# Reading an antibody interface with HPr, mutation by mutation

A histidine on a surface loop marks this site on the phosphocarrier protein HPr from Anaerococcus. Beside it lie helices bearing a mix of hydrophobic and positively charged side chains. The binder was an antibody Fv, made of heavy chain (HC) and light chain (LC) variable domains.

Target sequence: MYEQKVTLTNEIGLHARPASIFIRAAVKFPCDITVEKNGRSYNAKSIMSVLSMSASNGDELIIRASGDSEEEAVKSLVEVIENKINNQ

Starting Fv: VH: QVQLVQSGAEVKKPGSSVKVSCKASGYTFTSSAISWVRQAPGQGLEYLGYIVPVNGLTNYNEKFKGRVTITADKSTSTAYMELSSLRSEDTAVYYCARLKQEDPELLSMDVWGQGTMVTVSS VL: DVVMTQSPLSLPVTLGQPASISCRSSQSLLGSDGFSFLNWFQQRPGQSPRRLIYKASDRSSGVPDRFSGSGSGTDFTLKISRVEAEDVGVYYCMQNTYAPYTFGQGTKLEIK

A model of the two together, with the target as the first chain:
Amino acid sequence: MYEQKVTLTNEIGLHARPASIFIRAAVKFPCDITVEKNGRSYNAKSIMSVLSMSASNGDELIIRASGDSEEEAVKSLVEVIENKINNQ
Amino acid sequence: QVQLVQSGAEVKKPGSSVKVSCKASGYTFTSSAISWVRQAPGQGLEYLGYIVPVNGLTNYNEKFKGRVTITADKSTSTAYMELSSLRSEDTAVYYCARLKQEDPELLSMDVWGQGTMVTVSS
Amino acid sequence: DVVMTQSPLSLPVTLGQPASISCRSSQSLLGSDGFSFLNWFQQRPGQSPRRLIYKASDRSSGVPDRFSGSGSGTDFTLKISRVEAEDVGVYYCMQNTYAPYTFGQGTKLEIK
């Protein structure tokens, strides 16, 4: 199991197109991936789960992965949040 | 069986608002989203937006520029669509449709309500 | 917005013959798993739309196998292998890869 904290800094958070970008990155990895917000865990590979999280600008998230490529998966998703959803 | 039942037809004056209801049954209301689509007489289909009932998250078609408001009441398993500042071109049948997760990335309109005719006239 | 273009817009068909409807998107609809997020709906006269196909080629429950969807990326086709009287209506494609979700103009299928 590998995990890393990341803070959402994009204006609209993980809804609409940013959510799609995040999920598309997550489904490429074979491991189990979750996002924790405020003590609740959400499936990073489910559009309904990510939308249900209501993650907004300023929210602190914990990205966790367990299984094959777990470290690569977490690092990739942290990069998406930090660098890829702001321009979409 | 999954069913979406909408409120009855409405006749409205320009400048007023309309609120259409969509009562869901036959599934766990909070497990899916609800979308709204309209169809002007003799015309095609136009997406308005959706709501995620579990948390109230909405997505709107920017074309409507804040005139559309979508809400949900979990206790009655009912979604609502309100359109304000009505114009004659808003005359249409308004549909709700369930957005079901068919794939990790995919929501799709699998079940539709019967439609609600909204007529805007002087 | 992603523009969805259907052809033909009017499709008279002899009963029992095949029908084919084309839909083209202004942007690729490919998802990360290689499937395209394109839907086909049927609207019979006086009725609400009914989903026939999702994910370009997956048939909804209860839809006869004479309906098939194909295509990927930007070019998609709905085929009816043998048109029946109850197939009269308007057919719409819709993309839901990008918000706002957008529909084609519709194809009116009629028996001639």
């Amino acid at each position: 199991m590998y995990e890393q904290k990341v803070t959402l800094t994009n204006e609209i958070g993980l809804h609409a197109r940013p959510a799609s970008i995040f999920i598309r990155a997550a489904v490429k990895f074979p491991c189990d991936i979750t996002v924790e917000k405020n003590g609740r865990s959400y499936n990073a590979k489910s559009i309904m789960s990510v939308l249900s999280m209501s993650a907004s600008n300023g929210d602190e998230l914990i990205i966790r992965a367990s299984g094959d490529s777990e470290e690569e998966a977490v690092k990739s998703l942290v990069e998406v949040i930090e660098n890829k959803i702001n321009n979409q | 069986q999954v069913q979406l039942v909408q409120s009855g037809a409405e006749v409205k004056k320009p400048g007023s608002s309309v609120k259409v209801s969509c009562k869901a049954s036959g599934y766990t209301f909070t497990s899916s989203a609800i979308s709204w689509v309209r169809q002007a007489p003799g015309q095609g289909l136009e997406y308005l937006g959706y709501i995620v009932p579990v948390n109230g998250l909405t997505n709107y078609n920017e074309k409507f520029k804040g005139r559309v408001t979508i809400t949900a009441d979990k206790s009655t398993s009912t979604a609502y669509m309100e359109l304000s500042s009505l114009r004659s071109e808003d005359t249409a049948v308004y549909y709700c449709a369930r957005l079901k997760q068919e794939d990790p990335e995919l929501l799709s309109m699998d079940v539709w309500g019967q439609g609600t005719m909204v007529t805007v006239s002087s | 917005d992603v523009v969805m273009t259907q052809s033909p817009l009017s499709l008279p068909v002899t009963l029992g013959q095949p029908a084919s409807i084309s839909c083209r998107s202004s942007q690729s609809l490919l998802g990360s798993d290689g499937f395209s997020f394109l839907n086909w709906f049927q609207q019979r006269p006086g009725q609400s739309p009914r989903r026939l196909i999702y994910k370009a080629s997956d048939r909804s429950s209860g839809v006869p196998d004479r309906f098939s969807g194909s295509g990927s990326g930007t070019d998609f086709t709905l085929k009816i292998s043998r048109v029946e009287a109850e197939d009269v209506g308007v057919y719409y494609c819709m993309q839901n890869t990008y918000a706002p979700y957008t529909f084609g103009q519709g194809t009116k299928l009629e028996i001639k």

All structures and changes in binding described here were computed, not measured. Numbering runs sequentially along each chain rather than by an antibody scheme, and residues without an HC or LC label belong to HPr.

In the starting model, the antibody's CDR-H2 loop lay against His15, Leu51, Ser52 and Ser54, while CDR-H3 met Ser46, Ile47, Met48 and Arg24. The light chain touched Arg17 and Arg24. Each variant was built on the best design so far, called the reference, and compared with it.

## 1. HC p.Leu107Val

The prediction was that HC p.Leu107Val may render the Fv far less potent at binding HPr. The original leucine, in CDR-H3, rested against Ile47 and Met48. With valine, the complex could not be modelled reliably. A shorter side chain may have fitted this hydrophobic patch poorly.

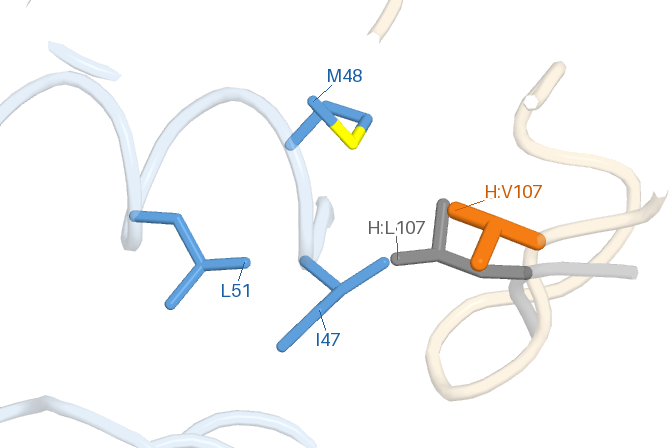
HC p.Leu107Val, with the old side chain in gray, the new one in orange, and HPr Ile47, Met48 and Leu51 in blue. Dashes in these pictures mark polar contacts in a single prediction; some don't hold up in repeat predictions, and the text doesn't count them.

## 2. LC p.Asp33Gln

Predicted binding improved after LC p.Asp33Gln. The aspartate in CDR-L1 had made no lasting contact with HPr, whereas glutamine lay against Val27 and hydrogen-bonded to its backbone. Glutamine is longer and its amide can donate a hydrogen bond, which probably explained the gain. This variant became the reference.

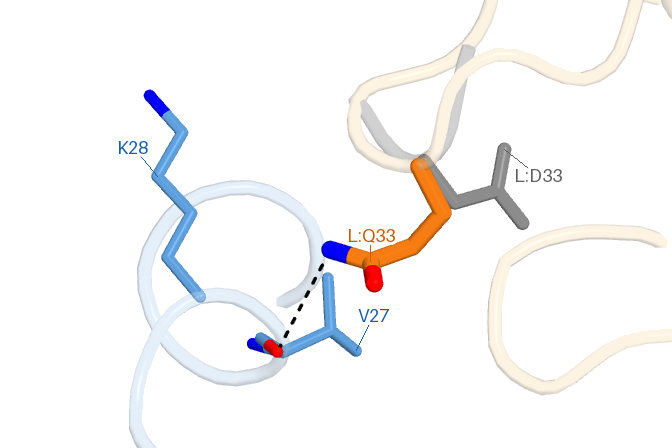
LC p.Asp33Gln beside HPr Val27 and Lys28.

## 3. HC p.Glu105Val

For this Fv, HC p.Glu105Val hindered computed binding. The CDR-H3 glutamate had touched Arg24 and Val27 and formed a salt bridge with the arginine. Valine met Ile23 instead, a hydrophobic contact that apparently could not make up for the lost charge pairing.

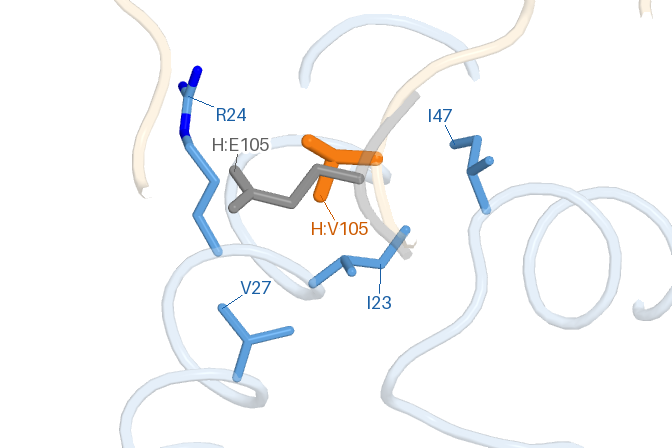
HC p.Glu105Val with HPr Ile23, Arg24, Val27 and Ile47.

## 4. HC p.Ser32Val

For HC p.Ser32Val, the predicted verdict was unfavorable. Serine and valine alike only grazed Met48 from CDR-H1, and the variant even added a contact between HC Val52 and Met48. The contacts therefore did not explain the decline.

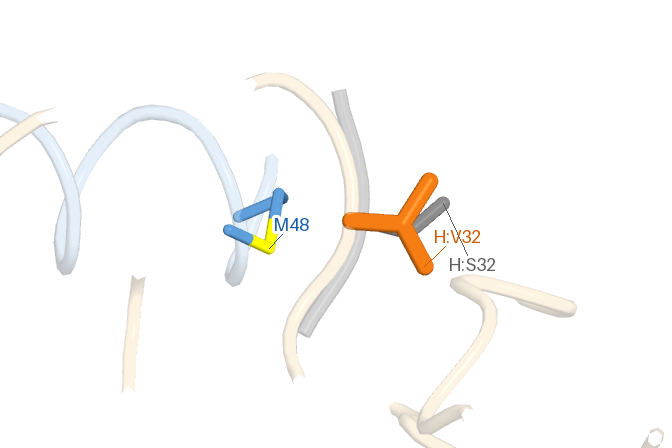
HC p.Ser32Val near HPr Met48.

## 5. HC p.Val54Asn

When HC p.Val54Asn was introduced, the modelled complex was about as tight as before. Both side chains leaned on Ser52 from CDR-H2, suggesting that this contact could be made by a polar or a nonpolar residue of modest size. The reference kept its valine.

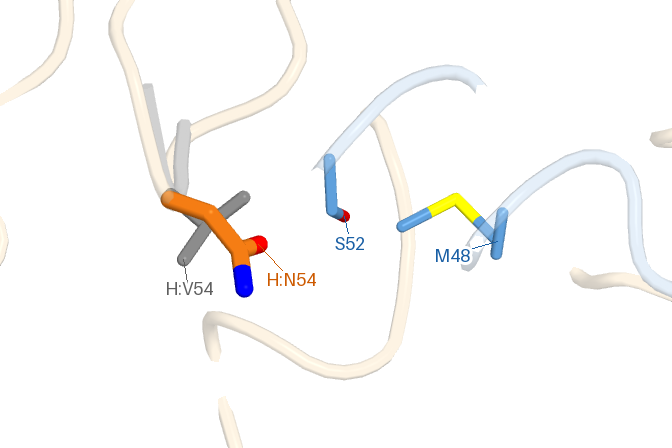
HC p.Val54Asn alongside HPr Met48 and Ser52.

## 6. HC p.Pro104Leu

Modelling suggested that HC p.Pro104Leu may make the Fv a less potent binder. Leucine preserved this CDR-H3 position's main-chain hydrogen bond with the Ile47 backbone and added contacts with Lys45 and Ser46. However, HC Gln101 lost its own bond to the Ile47 backbone, and HC Asn55 went from hydrogen-bonding Ser54 to simply touching it. Proline's rigid ring may have held the loop in a more useful shape.

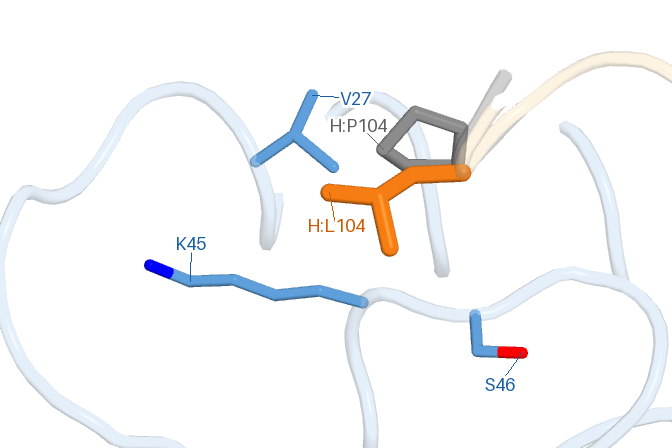
HC p.Pro104Leu with HPr Val27, Lys45 and Ser46.

## 7. HC p.Gln101Thr

Computed binding deteriorated after HC p.Gln101Thr. The CDR-H3 glutamine had nestled against Ser46, Ile47 and Met48, hydrogen-bonding to the serine and to the backbone of Ile47 and Met48. Threonine retained only contact with Met48, although HC Tyr50 now touched Leu51. Threonine is polar too, but it probably lacked the reach and geometry to reproduce the amide's bonds.

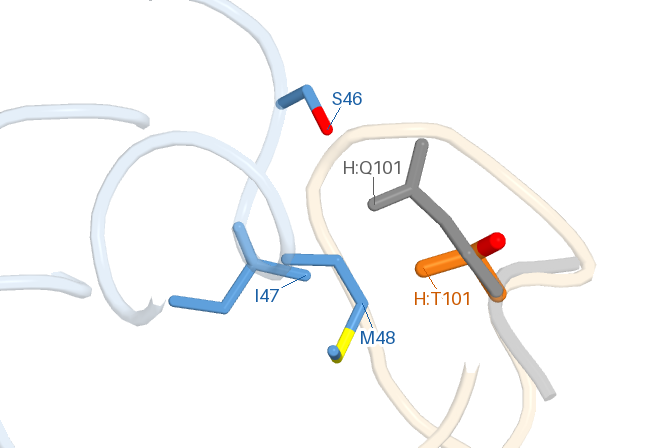
HC p.Gln101Thr facing HPr Ser46, Ile47 and Met48.

## 8. HC p.Leu107Trp

HC p.Leu107Trp severely hindered predicted binding. Where leucine had sat against Ile47 and Met48, tryptophan gave no trustworthy arrangement of the complex. Taken with the valine result, this suggested that hydrophobicity alone was insufficient here and that size and shape also mattered.

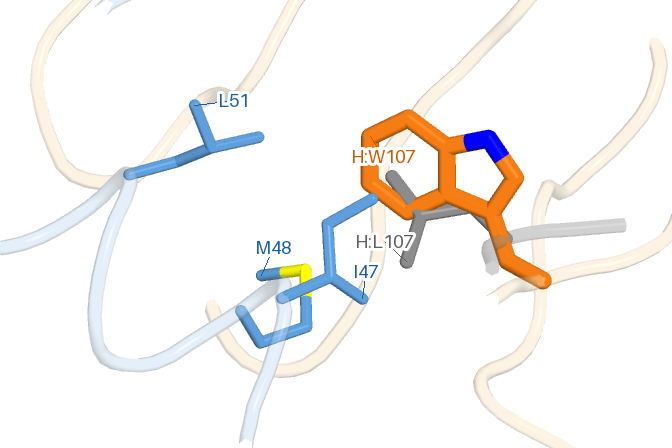
HC p.Leu107Trp with HPr Ile47, Met48 and Leu51.

## 9. HC p.Leu57Thr

The computed verdict on HC p.Leu57Thr was unfavorable. From CDR-H2, leucine had spanned His15 and Leu51. Threonine stayed against the histidine and gained a hydrogen bond to Ser54, but lost touch with Leu51. The leucine-to-leucine contact was plausibly worth more than a polar bond that had to compete with water.

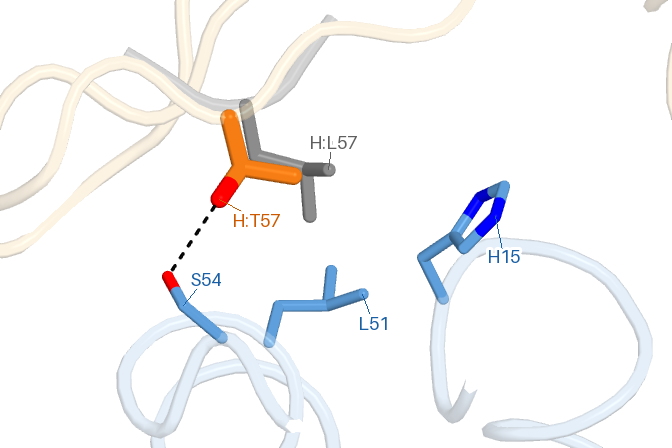
HC p.Leu57Thr among HPr His15, Leu51 and Ser54.

## 10. HC p.Ser31Phe

With HC p.Ser31Phe in place, the predicted complex was far weaker. This CDR-H1 position only brushed Met48 before and after the mutation, so the contacts left the large loss unexplained. The bulky ring may have been hard for the loop to accommodate.

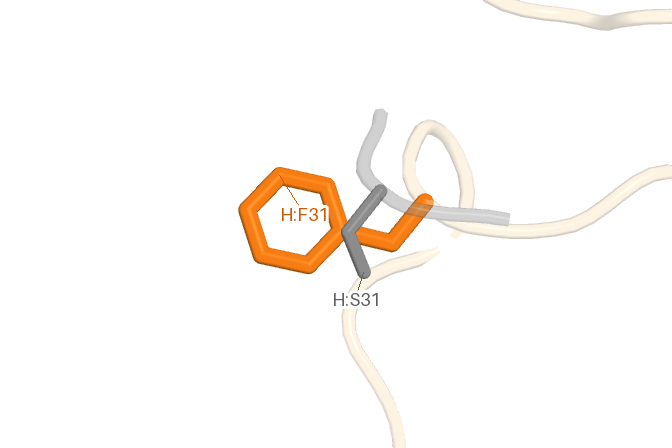
HC p.Ser31Phe, with no HPr residue close enough to be drawn.

## 11. HC p.Leu107Asn

HC p.Leu107Asn was predicted to leave the Fv far less potent at binding HPr. No dependable bound structure emerged for comparison with leucine's contacts on Ile47 and Met48. Asparagine branches much as leucine does but is polar, so the position appeared to need nonpolar character as well as a close fit.

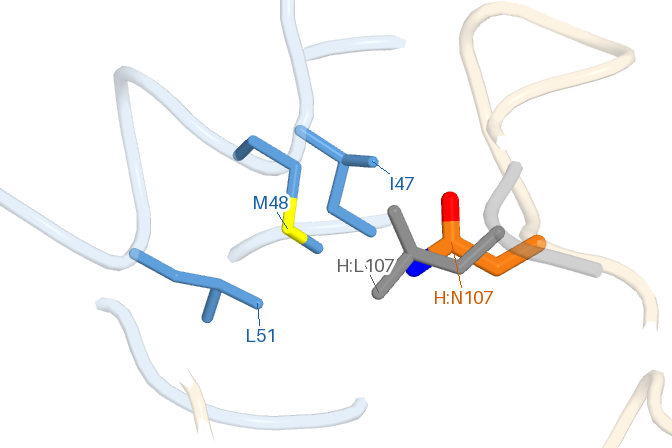
HC p.Leu107Asn with HPr Ile47, Met48 and Leu51.

## 12. HC p.Gln101Ile

Modelled binding deteriorated sharply after HC p.Gln101Ile. The Fv could not be placed on HPr with any certainty, leaving the new contacts unknown. Isoleucine might seem a natural partner for Ile47 and Met48, but its side chain cannot make glutamine's hydrogen bonds, a likely reason for the loss.

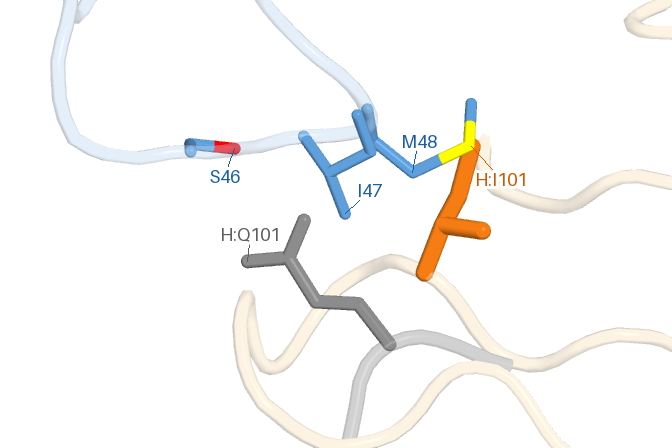
HC p.Gln101Ile laid onto the reference's pose, with HPr Ser46, Ile47 and Met48.

## 13. HC p.Gln101Tyr

For this Fv, HC p.Gln101Tyr greatly hindered predicted binding. The bound arrangement was again uncertain. Tyrosine can form hydrogen bonds, but a hydroxyl at the end of a large, rigid ring probably could not stand in for glutamine's amide against Ser46 and the adjoining backbone.

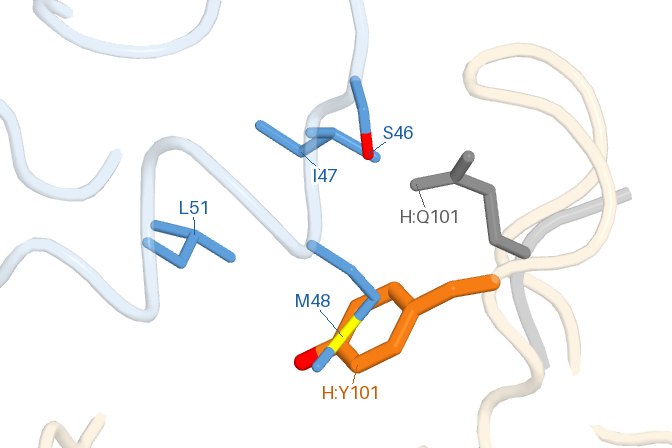
HC p.Gln101Tyr laid onto the reference's pose, with HPr Ser46, Ile47, Met48 and Leu51.

## 14. LC p.Leu30Phe

For LC p.Leu30Phe, the predicted verdict was roughly neutral. The CDR-L1 leucine had only skimmed Arg24, and phenylalanine made no persistent contact with HPr. There seemed to be little at stake in the exchange, and it was not carried forward.

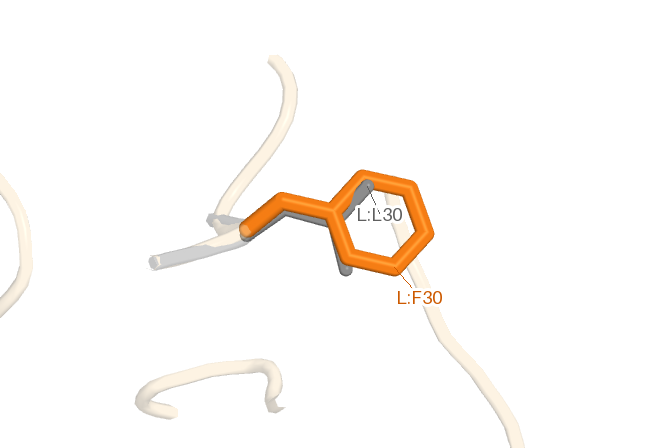
LC p.Leu30Phe, with no HPr residue near enough to appear.

## 15. LC p.Thr97Asp

When LC p.Thr97Asp was introduced, the computed complex was tighter. Threonine in CDR-L3 had hardly reached Arg24. Aspartate formed a salt bridge with it and also hydrogen-bonded to it through the antibody's main chain. Nearby, LC Phe37 settled against the arginine while LC Ser32 ceased to rest on it. Pairing a carboxylate with this positive side chain probably drove the gain, and the variant became the reference.

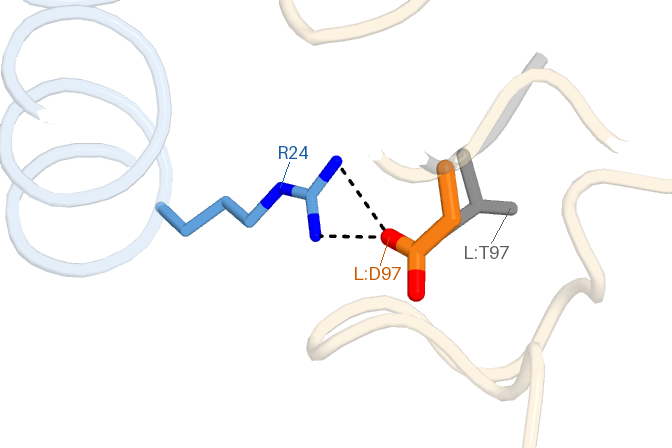
LC p.Thr97Asp beside HPr Arg24.

## 16. HC p.Asp103Ser

The prediction was that HC p.Asp103Ser may render the Fv more potent at binding HPr. Neither residue at this CDR-H3 position held a stable contact with the target, but the neighbors changed: HC Gln101 gained close contact with Ser46, and HC Pro104 with Val27. The benefit was presumably indirect, perhaps through how the loop sat. The mutation was carried into the reference.

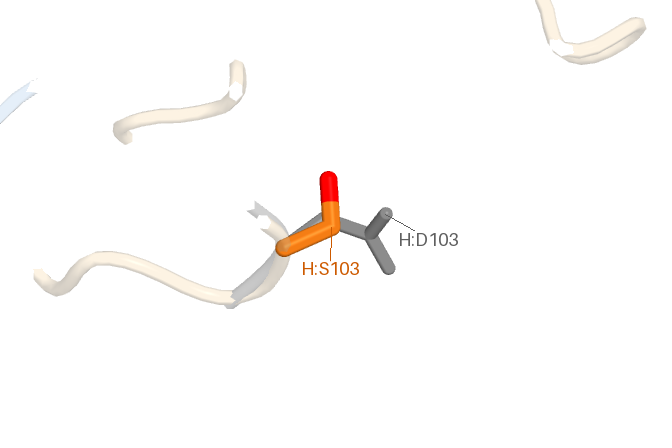
HC p.Asp103Ser, with no HPr residue within drawing distance.

## 17. LC p.Asp97Tyr

Predicted binding deteriorated after LC p.Asp97Tyr. Tyrosine kept the main-chain hydrogen bond to Arg24 and lay against it, but the salt bridge disappeared. HC Asn59 gained contact with Ala16, while HC Gln101 lost its packing against Ser46 and its bond to the Ile47 backbone, and HC Pro104 left Val27. As with threonine, an uncharged residue appeared to serve less well than aspartate, although the heavy chain losses may have contributed.

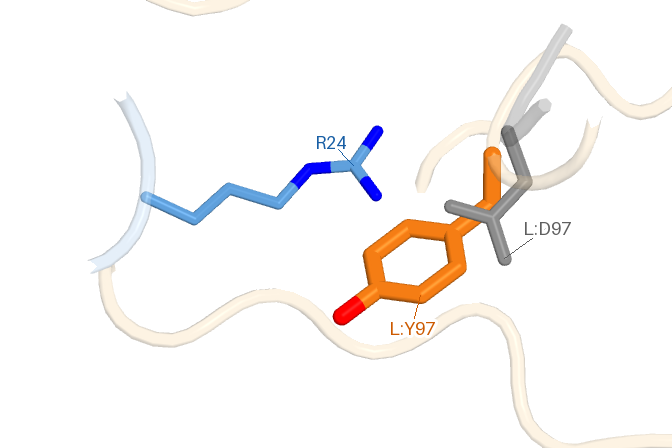
LC p.Asp97Tyr beside HPr Arg24.

## The best design

The best design carried LC p.Asp33Gln + LC p.Thr97Asp + HC p.Asp103Ser. It was predicted to bind far better than the starting Fv, and its interface was modelled with confidence.

Final Fv: VH: QVQLVQSGAEVKKPGSSVKVSCKASGYTFTSSAISWVRQAPGQGLEYLGYIVPVNGLTNYNEKFKGRVTITADKSTSTAYMELSSLRSEDTAVYYCARLKQESPELLSMDVWGQGTMVTVSS VL: DVVMTQSPLSLPVTLGQPASISCRSSQSLLGSQGFSFLNWFQQRPGQSPRRLIYKASDRSSGVPDRFSGSGSGTDFTLKISRVEAEDVGVYYCMQNDYAPYTFGQGTKLEIK

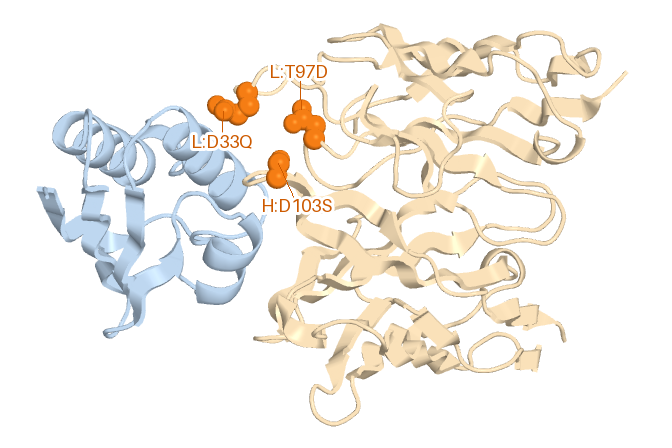
The whole final complex, with HPr in pale blue, the Fv in pale orange, and the side chains that differ from the start as orange spheres.

## What HPr wanted from a binder

The predictions favored a precise fit between CDR-H3 and the stretch from Ser46 to Met48. HC Gln101 supplied an amide for hydrogen bonding, HC Leu107 a medium-sized hydrophobic side chain, and HC Pro104 a main-chain bond from a rigid residue. Every replacement tried at these positions fared worse. In CDR-H2, leucine was preferred to threonine at HC position 57, across His15 and Leu51, while HC position 54 accepted valine or asparagine. HC Asn55 bonded to Ser54 and the backbone of Leu51 and Ser52, but was never varied.

Around Arg24, the predictions favored acidic side chains, namely LC Asp97 and HC Glu105, with the rings of LC Phe37 and LC Tyr98 alongside. That preference was local. Aspartates with no lasting target contact were better replaced, by a glutamine that reached Val27 at LC position 33 and by a small, neutral serine at HC position 103.

The models argued against trading a salt bridge or the glutamine's hydrogen bonds for hydrophobic bulk, and against resizing HC Leu107 or making it polar. They also favored keeping HC Ser31 and HC Ser32, where the larger hydrophobic residues tried weakened predicted binding even though both positions scarcely met HPr.